A phenylalanine on a strand, with a tyrosine beside it and another phenylalanine in a nearby loop, gave this site its aromatic character. The target was a DUF6504 domain-containing protein from Chloroflexota, and the binder was a nanobody.

Here was the target: MRKKTYDEPIEVQKKRFGYFPQTFLWRGRRYDVHAVERCWTVSRGRLRRRVQRLCFRVRCAEGTFDLYQDLVGNTWHLEKVLTR

And the starting nanobody: QVQLQESGGGLVQAGGSLRLSCTTSGFTSDTQVVSWFRQAPGEEREFVGAIFLVIGGPYYADSVKGRFTISRDNAKNTFYLQMNSLKTEDTAVYYCAAGRLISLKIPSPKNYDYWGQGTQVTVSS

Co-folded model of the target and the binder:
Amino acid sequence: MRKKTYDEPIEVQKKRFGYFPQTFLWRGRRYDVHAVERCWTVSRGRLRRRVQRLCFRVRCAEGTFDLYQDLVGNTWHLEKVLTR
Amino acid sequence: QVQLQESGGGLVQAGGSLRLSCTTSGFTSDTQVVSWFRQAPGEEREFVGAIFLVIGGPYYADSVKGRFTISRDNAKNTFYLQMNSLKTEDTAVYYCAAGRLISLKIPSPKNYDYWGQGTQVTVSS
Repeated sequence: MRKKTYDEPIEVQKKRFGYFPQTFLWRGRRYDVHAVERCWTVSRGRLRRRVQRLCFRVRCAEGTFDLYQDLVGNTWHLEKVLTR
Repeated sequence: QVQLQESGGGLVQAGGSLRLSCTTSGFTSDTQVVSWFRQAPGEEREFVGAIFLVIGGPYYADSVKGRFTISRDNAKNTFYLQMNSLKTEDTAVYYCAAGRLISLKIPSPKNYDYWGQGTQVTVSS
């Protein structure tokens, strides 16, 4: 399994059920999400009481991507591209 | 083994309120969503709402939005369906169910591998 790490902004154009990215733009290209394989959180602080990121591993026709929503700034990012 | 058991059903007058409980055990990392469904006699199971365990946020069917609330008490391994402003159309057997996110078929009963046995809610006029 190959992984390439980024930390680039994306634009989530559609969400499903209010939370899950359904369509996003990355580097000018539109990606349609067919499945959410995992979701998890990243928290900060001594007791880890504040969730900082909502993270999603999504499957598209082009491959699998790790995306996250930064809850502090309410911005979306692409973190990883995973090749199967 | 994943188990769910509903309780709290009963008879209530229209306009009234009722809270259902779904006590759970045996959840794994694959258990990512808990949902409520209801079934009236002769009908298919109808999606009521979901709570996403990692994200924590709820999602509701349009027919109950604003009247029903889903919540969770982690200390008691229990999910709640608070039903307010009840209508006779809400009469049904209510089920809680647990499933995975991977297909994002949240309103579909086929998305859920584990079901409770149901609790009857009857709303009289």

Nothing was measured: the structures were predicted, and each effect on binding was a computed judgment of the interface. Numbering ran sequentially along each chain, without an antibody scheme.

Every substitution was in the binder, beginning with Gly57Ser+Pro58Val in CDR2. Gly57 grazed target Tyr19, and Pro58 made a backbone hydrogen bond to it. The calculation disfavored this variant. Ser57 settled against target Tyr19, but Val58 lost the hydrogen bond, perhaps a poor exchange.

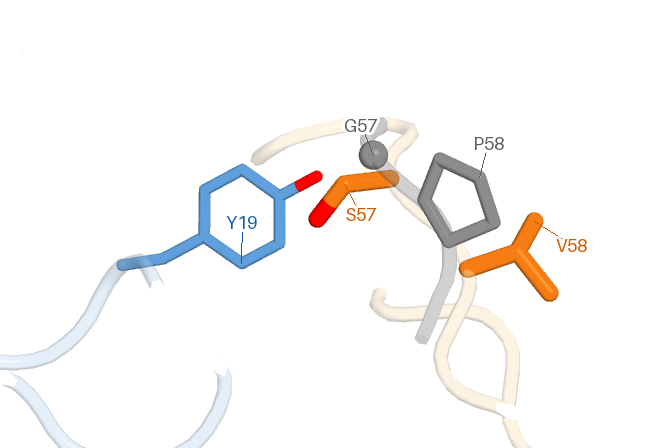
Gly57Ser+Pro58Val beside target Tyr19, with old side chains gray, new ones orange and target residues blue. These views use one predicted model apiece and draw its polar contacts as dashes; the text follows the consensus of the predictions, so the two can differ.

Ile55Val+Gly57Tyr, also made from the start, replaced the same glycine and an isoleucine lying against target Tyr19, Phe20 and Phe56. The modelled interaction got weaker. Both new residues touched target Tyr19, but Val55 traded Phe20 and Phe56 for Leu54, suggesting that a shorter side chain covered the aromatic patch less well.

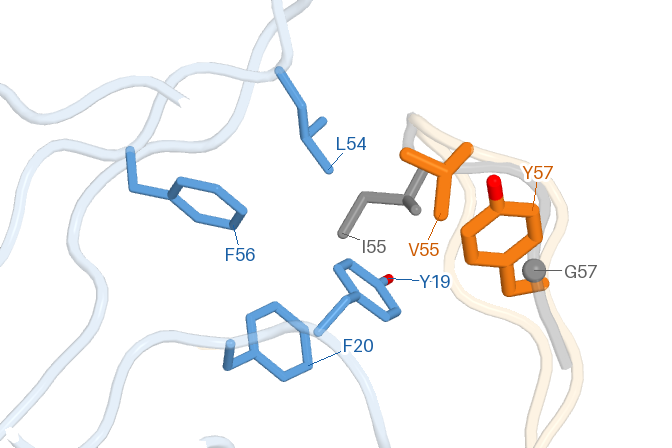
Ile55Val+Gly57Tyr with target Tyr19, Phe20, Leu54 and Phe56.

In Val54Leu+Tyr59Phe, the original valine rested on target Cys39 and Trp40, and the tyrosine on target Phe17. The predicted effect was strongly negative. No reliable pose emerged, so crowding by leucine and loss of the tyrosine hydroxyl remained guesses at the cause.

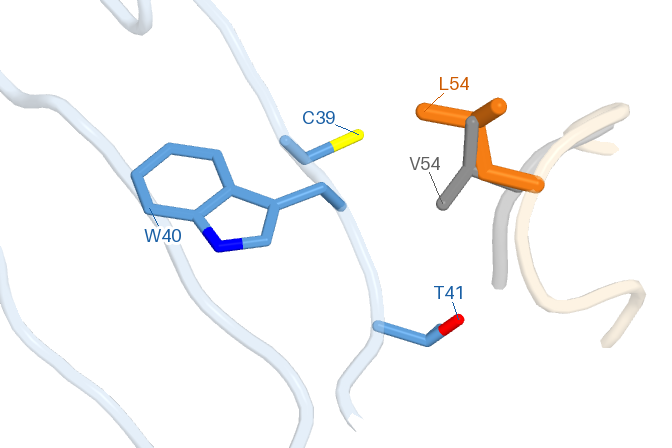
Val54Leu laid onto the earlier pose, near target Cys39, Trp40 and Thr41.

Phe52Trp+Ile102Met spanned two loops. In CDR2, Phe52 met target Phe17, Tyr19 and Phe20; in CDR3, Ile102 was hydrogen-bonded backbone to backbone with target Val36. This was predicted to impair binding severely. The variant could not be placed with confidence, leaving no contacts to explain why.

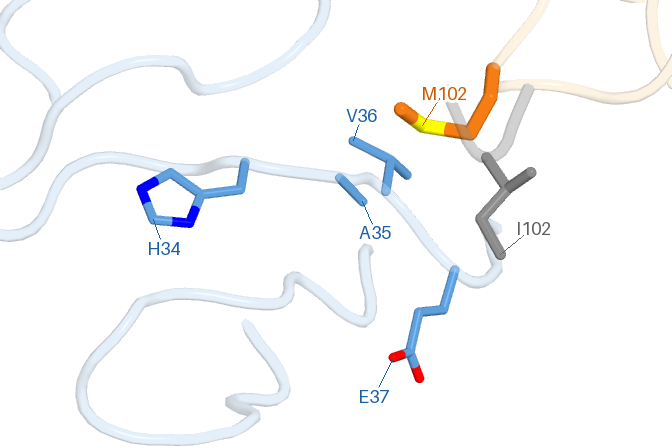
Ile102Met laid onto the earlier pose, along target His34 to Glu37.

Still from the start came Pro58Lys+Leu104Tyr. Pro58 had its bond to target Tyr19, while Leu104 in CDR3 touched target Arg16, Phe20 and Val36. The calculation favored the pair, and it became the running best. Lys58 kept the backbone bond, and Tyr104 lay against target Ala35. In CDR1, Asp30 gained a salt bridge to target Arg38, while Gln32 met that arginine and hydrogen-bonded to the backbone of target Cys39. Recruiting this loop may have explained the gain, though neither substitution was isolated.

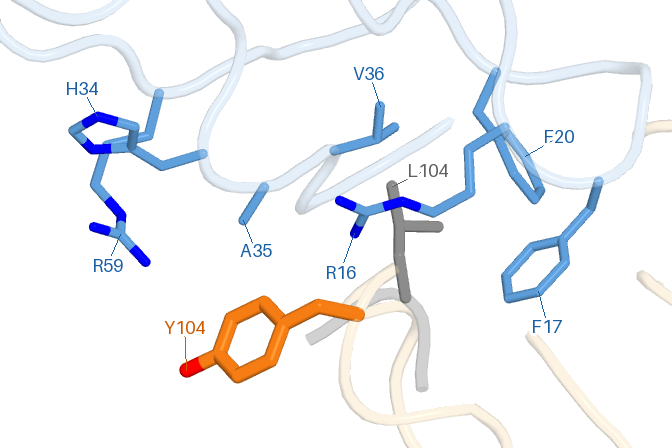
Leu104Tyr among target Arg16, Phe20, Ala35 and Val36.

Ile102Val+Tyr104Asn shrank that tyrosine on target Ala35, along with an isoleucine that now only brushed target Ala35 and Val36. The modelled interaction became much weaker. Val102 had no stable contact, Asn104 skimmed target Arg16 and Phe17, and the binder shifted, losing the new CDR1 contacts. The smaller side chains probably anchored CDR3 poorly.

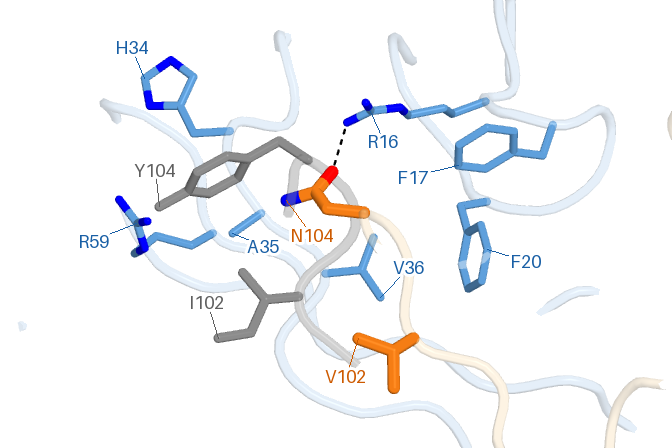
Ile102Val+Tyr104Asn with target Arg16, Phe17, Ala35 and Val36.

Val54Gly+Gly99Ser removed the valine side chain from target Cys39 and Trp40, and changed a CDR3 glycine with no lasting contact. Binding was predicted to improve, and both substitutions were carried forward. Gly54 only grazed the target and Ser99 stayed unengaged, but binder Ile55 gained target Trp40, Gln32 gained target Glu37, and Leu101 gained target Arg59. Less bulk or a more flexible backbone at position 54 may have let the loops settle closer.

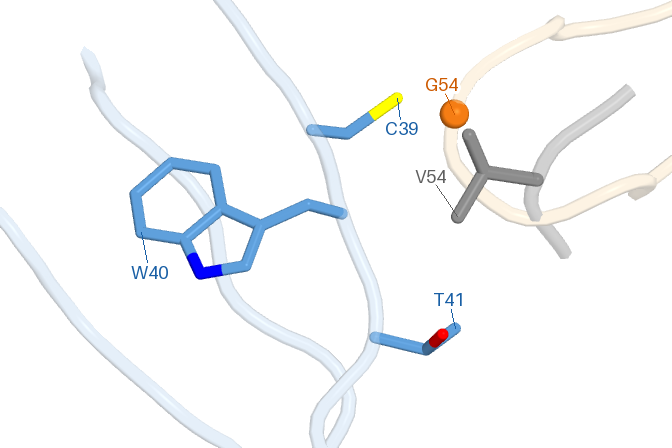
Val54Gly beside target Cys39, Trp40 and Thr41.

Gly54Val+Tyr104Leu restored two starting residues. In the running best, Gly54 skimmed target Cys39 through Thr41. Tyr104 now nestled among target Arg16, Phe20 through Gln22, and Val33 through Val36, with hydrogen bonds from its backbone to Arg16 and His34, and from its hydroxyl to the Pro21 backbone. The reversion was strongly disfavored by the calculation. Leu104 kept the backbone bonds but lost target Pro21, and Val54 reclaimed target Cys39 and Trp40 as Ile55 lost them. Valine apparently competed with its neighbor for that surface.

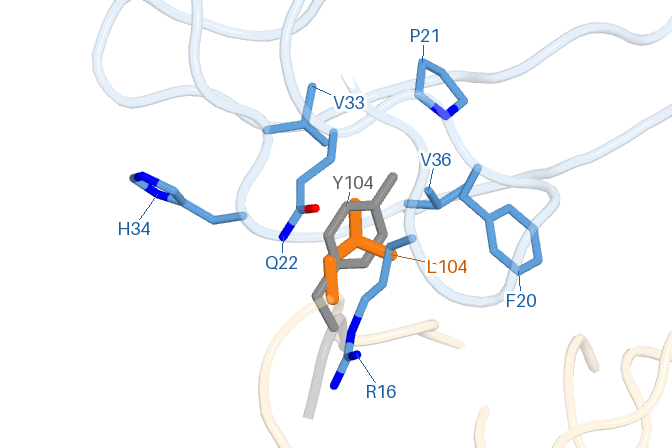
Tyr104Leu among target Arg16, Phe20, Pro21 and His34.

Ile102Phe+Ser103Gly altered an isoleucine that by now leaned on target Phe20 and Val36, bonding to the latter's backbone, and a serine lightly touching target Phe17, His34 and Ala35. It was predicted to be very damaging. Both new residues made only glancing contact, the backbone bond vanished, and binder Gln32 lost its hold. A bulky ring, a looser backbone or both may have disrupted pairing with the target strand.

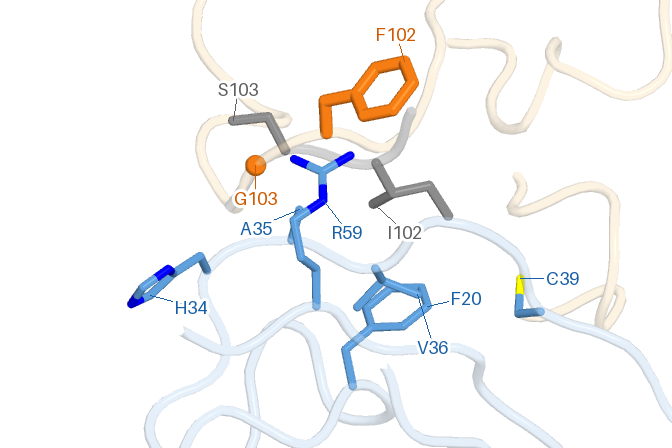
Ile102Phe+Ser103Gly near target Phe20, His34, Ala35 and Val36.

Ile55Tyr+Tyr104Gly changed the isoleucine spanning target Tyr19, Phe20 and Cys39 through Thr41, and the tyrosine bonded to target Pro21. Predicted binding fell sharply. There was no trustworthy pose; emptying the tyrosine's pocket was a plausible cause, but so was added bulk at position 55.

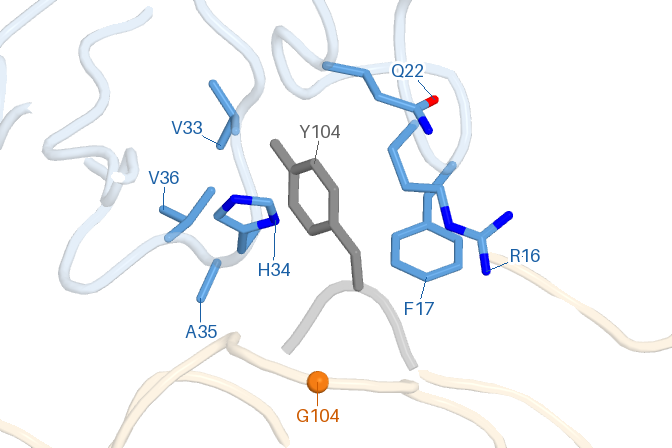
Tyr104Gly laid onto the earlier pose, near target Arg16, Gln22, Val33 and Val36.

With Gln32Asn+Ile102Thr, the contacts in question were glutamine's to target Glu37, Arg38 and Cys39, and isoleucine's to target Phe20 and Val36. The calculation heavily disfavored the variant and found no dependable pose. Asparagine may have been too short for the hydrogen bond, or threonine too polar for its hydrophobic neighbors.

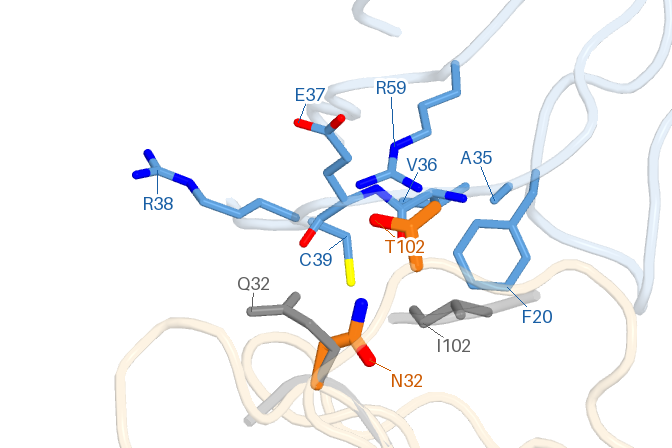
Gln32Asn+Ile102Thr laid onto the earlier pose, with target Phe20 and Val36 to Cys39.

Ile106Leu+Pro109Gly lay further along CDR3, where Ile106 touched target Phe17 and Pro109 had no regular partner. The predicted effect was positive, making this the running best. Leu106 still touched target Phe17 and Gly109 remained unengaged, so the contacts did not explain the gain. Possibly the loop sat with less strain.

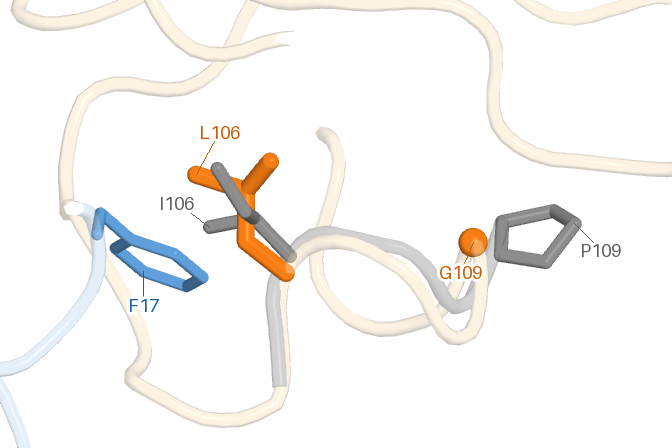
Ile106Leu+Pro109Gly with target Phe17.

Asp30Tyr+Ile55Trp replaced an aspartate that no longer held the target and an isoleucine covering target Tyr19, Phe20, Cys39 through Thr41, and Leu54. This was predicted to impair binding. Tyr30 found no stable partner, while Trp55 gained target Phe56 but lost Trp40. The rigid indole perhaps followed this surface less well than isoleucine.

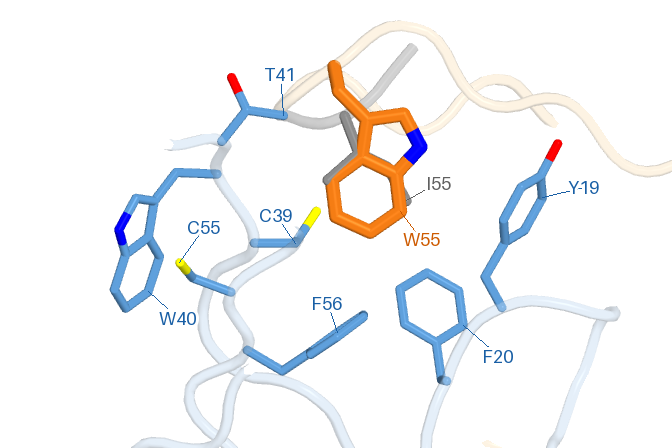
Binder Ile55Trp against target Tyr19, Phe20, Trp40 and Phe56.

Gln32Asp+Tyr104Asp put negative charges in place of the glutamine on target Glu37 through Cys39 and the pocketed tyrosine. The modelled interaction weakened greatly. The binder shifted, with Asp32 just brushing target Thr41 and Asp104 retaining only target Phe20 and Val36. Repulsion from target Glu37 and the cost of burying a charge were both plausible reasons.

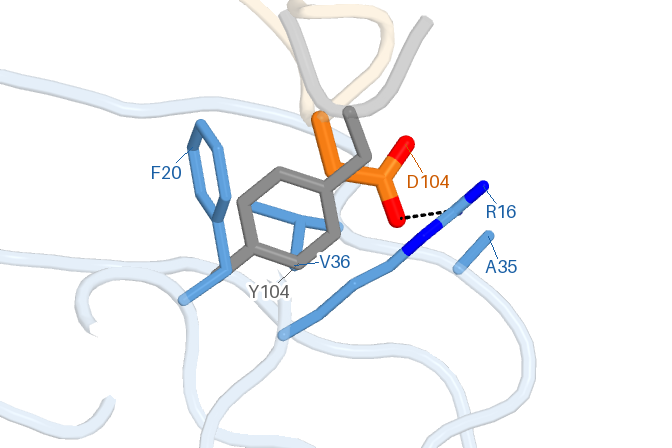
Tyr104Asp with the old binder laid onto the new pose, near target Arg16, Phe20, Ala35 and Val36.

Ser29Phe+Tyr104Phe changed a CDR1 serine without steady contacts and removed the hydroxyl bonded to target Pro21. It was predicted to be tolerated, with about no change, and the running best stood. Phe29 stayed unengaged. Phe104 lost target Pro21, His34 and Ala35 but kept Arg16, Phe20, Gln22, Val33 and Val36, suggesting that the ring mattered more than its hydroxyl.

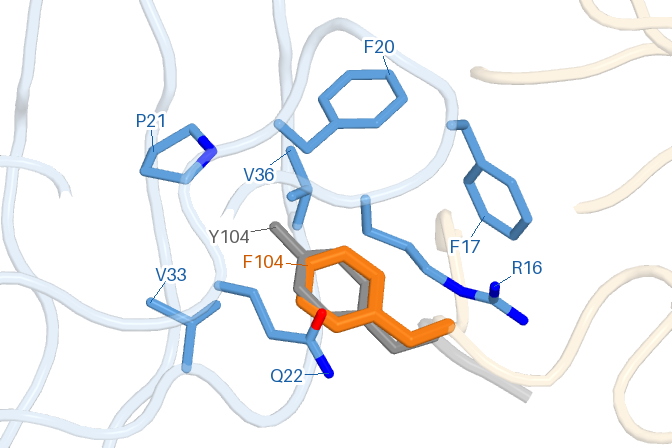
Tyr104Phe among target Arg16, Phe20, Pro21 and Val36.

Phe52Ile+Tyr104Leu replaced two rings, one on target Phe17, Tyr19 and Phe20, the other in that same pocket. The predicted effect was negative. Ile52 exchanged target Phe17 for Cys39, and binder Leu106 lost Phe17 too. Leu104 reached the same residues as Phe104 had, so the cost may have come from position 52, or from leucine filling the pocket less fully.

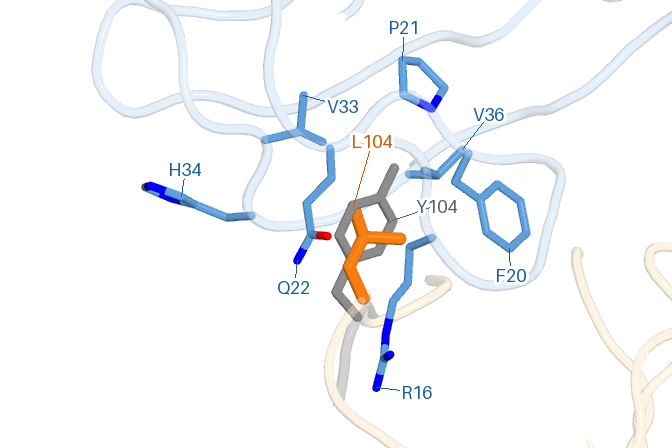
Tyr104Leu with target Arg16, Phe20, Gln22, Val33 and Val36.

The overall best therefore carried Val54Gly+Pro58Lys+Gly99Ser+Leu104Tyr+Ile106Leu+Pro109Gly. Its interface was confidently modelled, and the calculation greatly favored it over the start.

Its sequence was: QVQLQESGGGLVQAGGSLRLSCTTSGFTSDTQVVSWFRQAPGEEREFVGAIFLGIGGKYYADSVKGRFTISRDNAKNTFYLQMNSLKTEDTAVYYCAASRLISYKLPSGKNYDYWGQGTQVTVSS

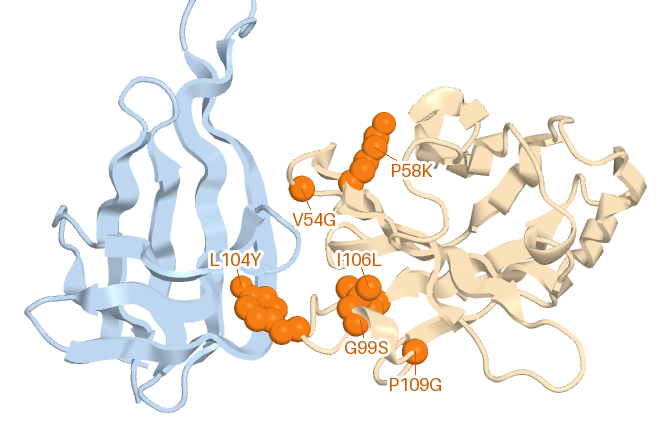
The final complex, with the target pale blue, the binder pale orange and side chains differing from the start as orange spheres.

So what did this target want? Substitutions came in pairs, which made each positional preference an inference. The predictions favored an aromatic ring at binder position 104, tyrosine or phenylalanine, in the pocket around target Phe20 and Val36. They favored isoleucine at 102, paired backbone to backbone with target Val36, and glutamine at 32, reaching the backbone of target Cys39. The target's aromatic patch was best covered by binder Phe52 and a medium-sized Ile55, with glycine leaving room at 54. Binder Lys58 held target Tyr19 through its backbone, while binder Tyr59, Leu106 and Pro107 gathered around target Phe17.

The predictions went against variants with bulk at binder position 54, a shorter or aromatic residue at 55, or a replacement for Phe52 or Ile102. They also went firmly against those that shortened Gln32 or put a small, polar or charged residue in place of the ring at 104.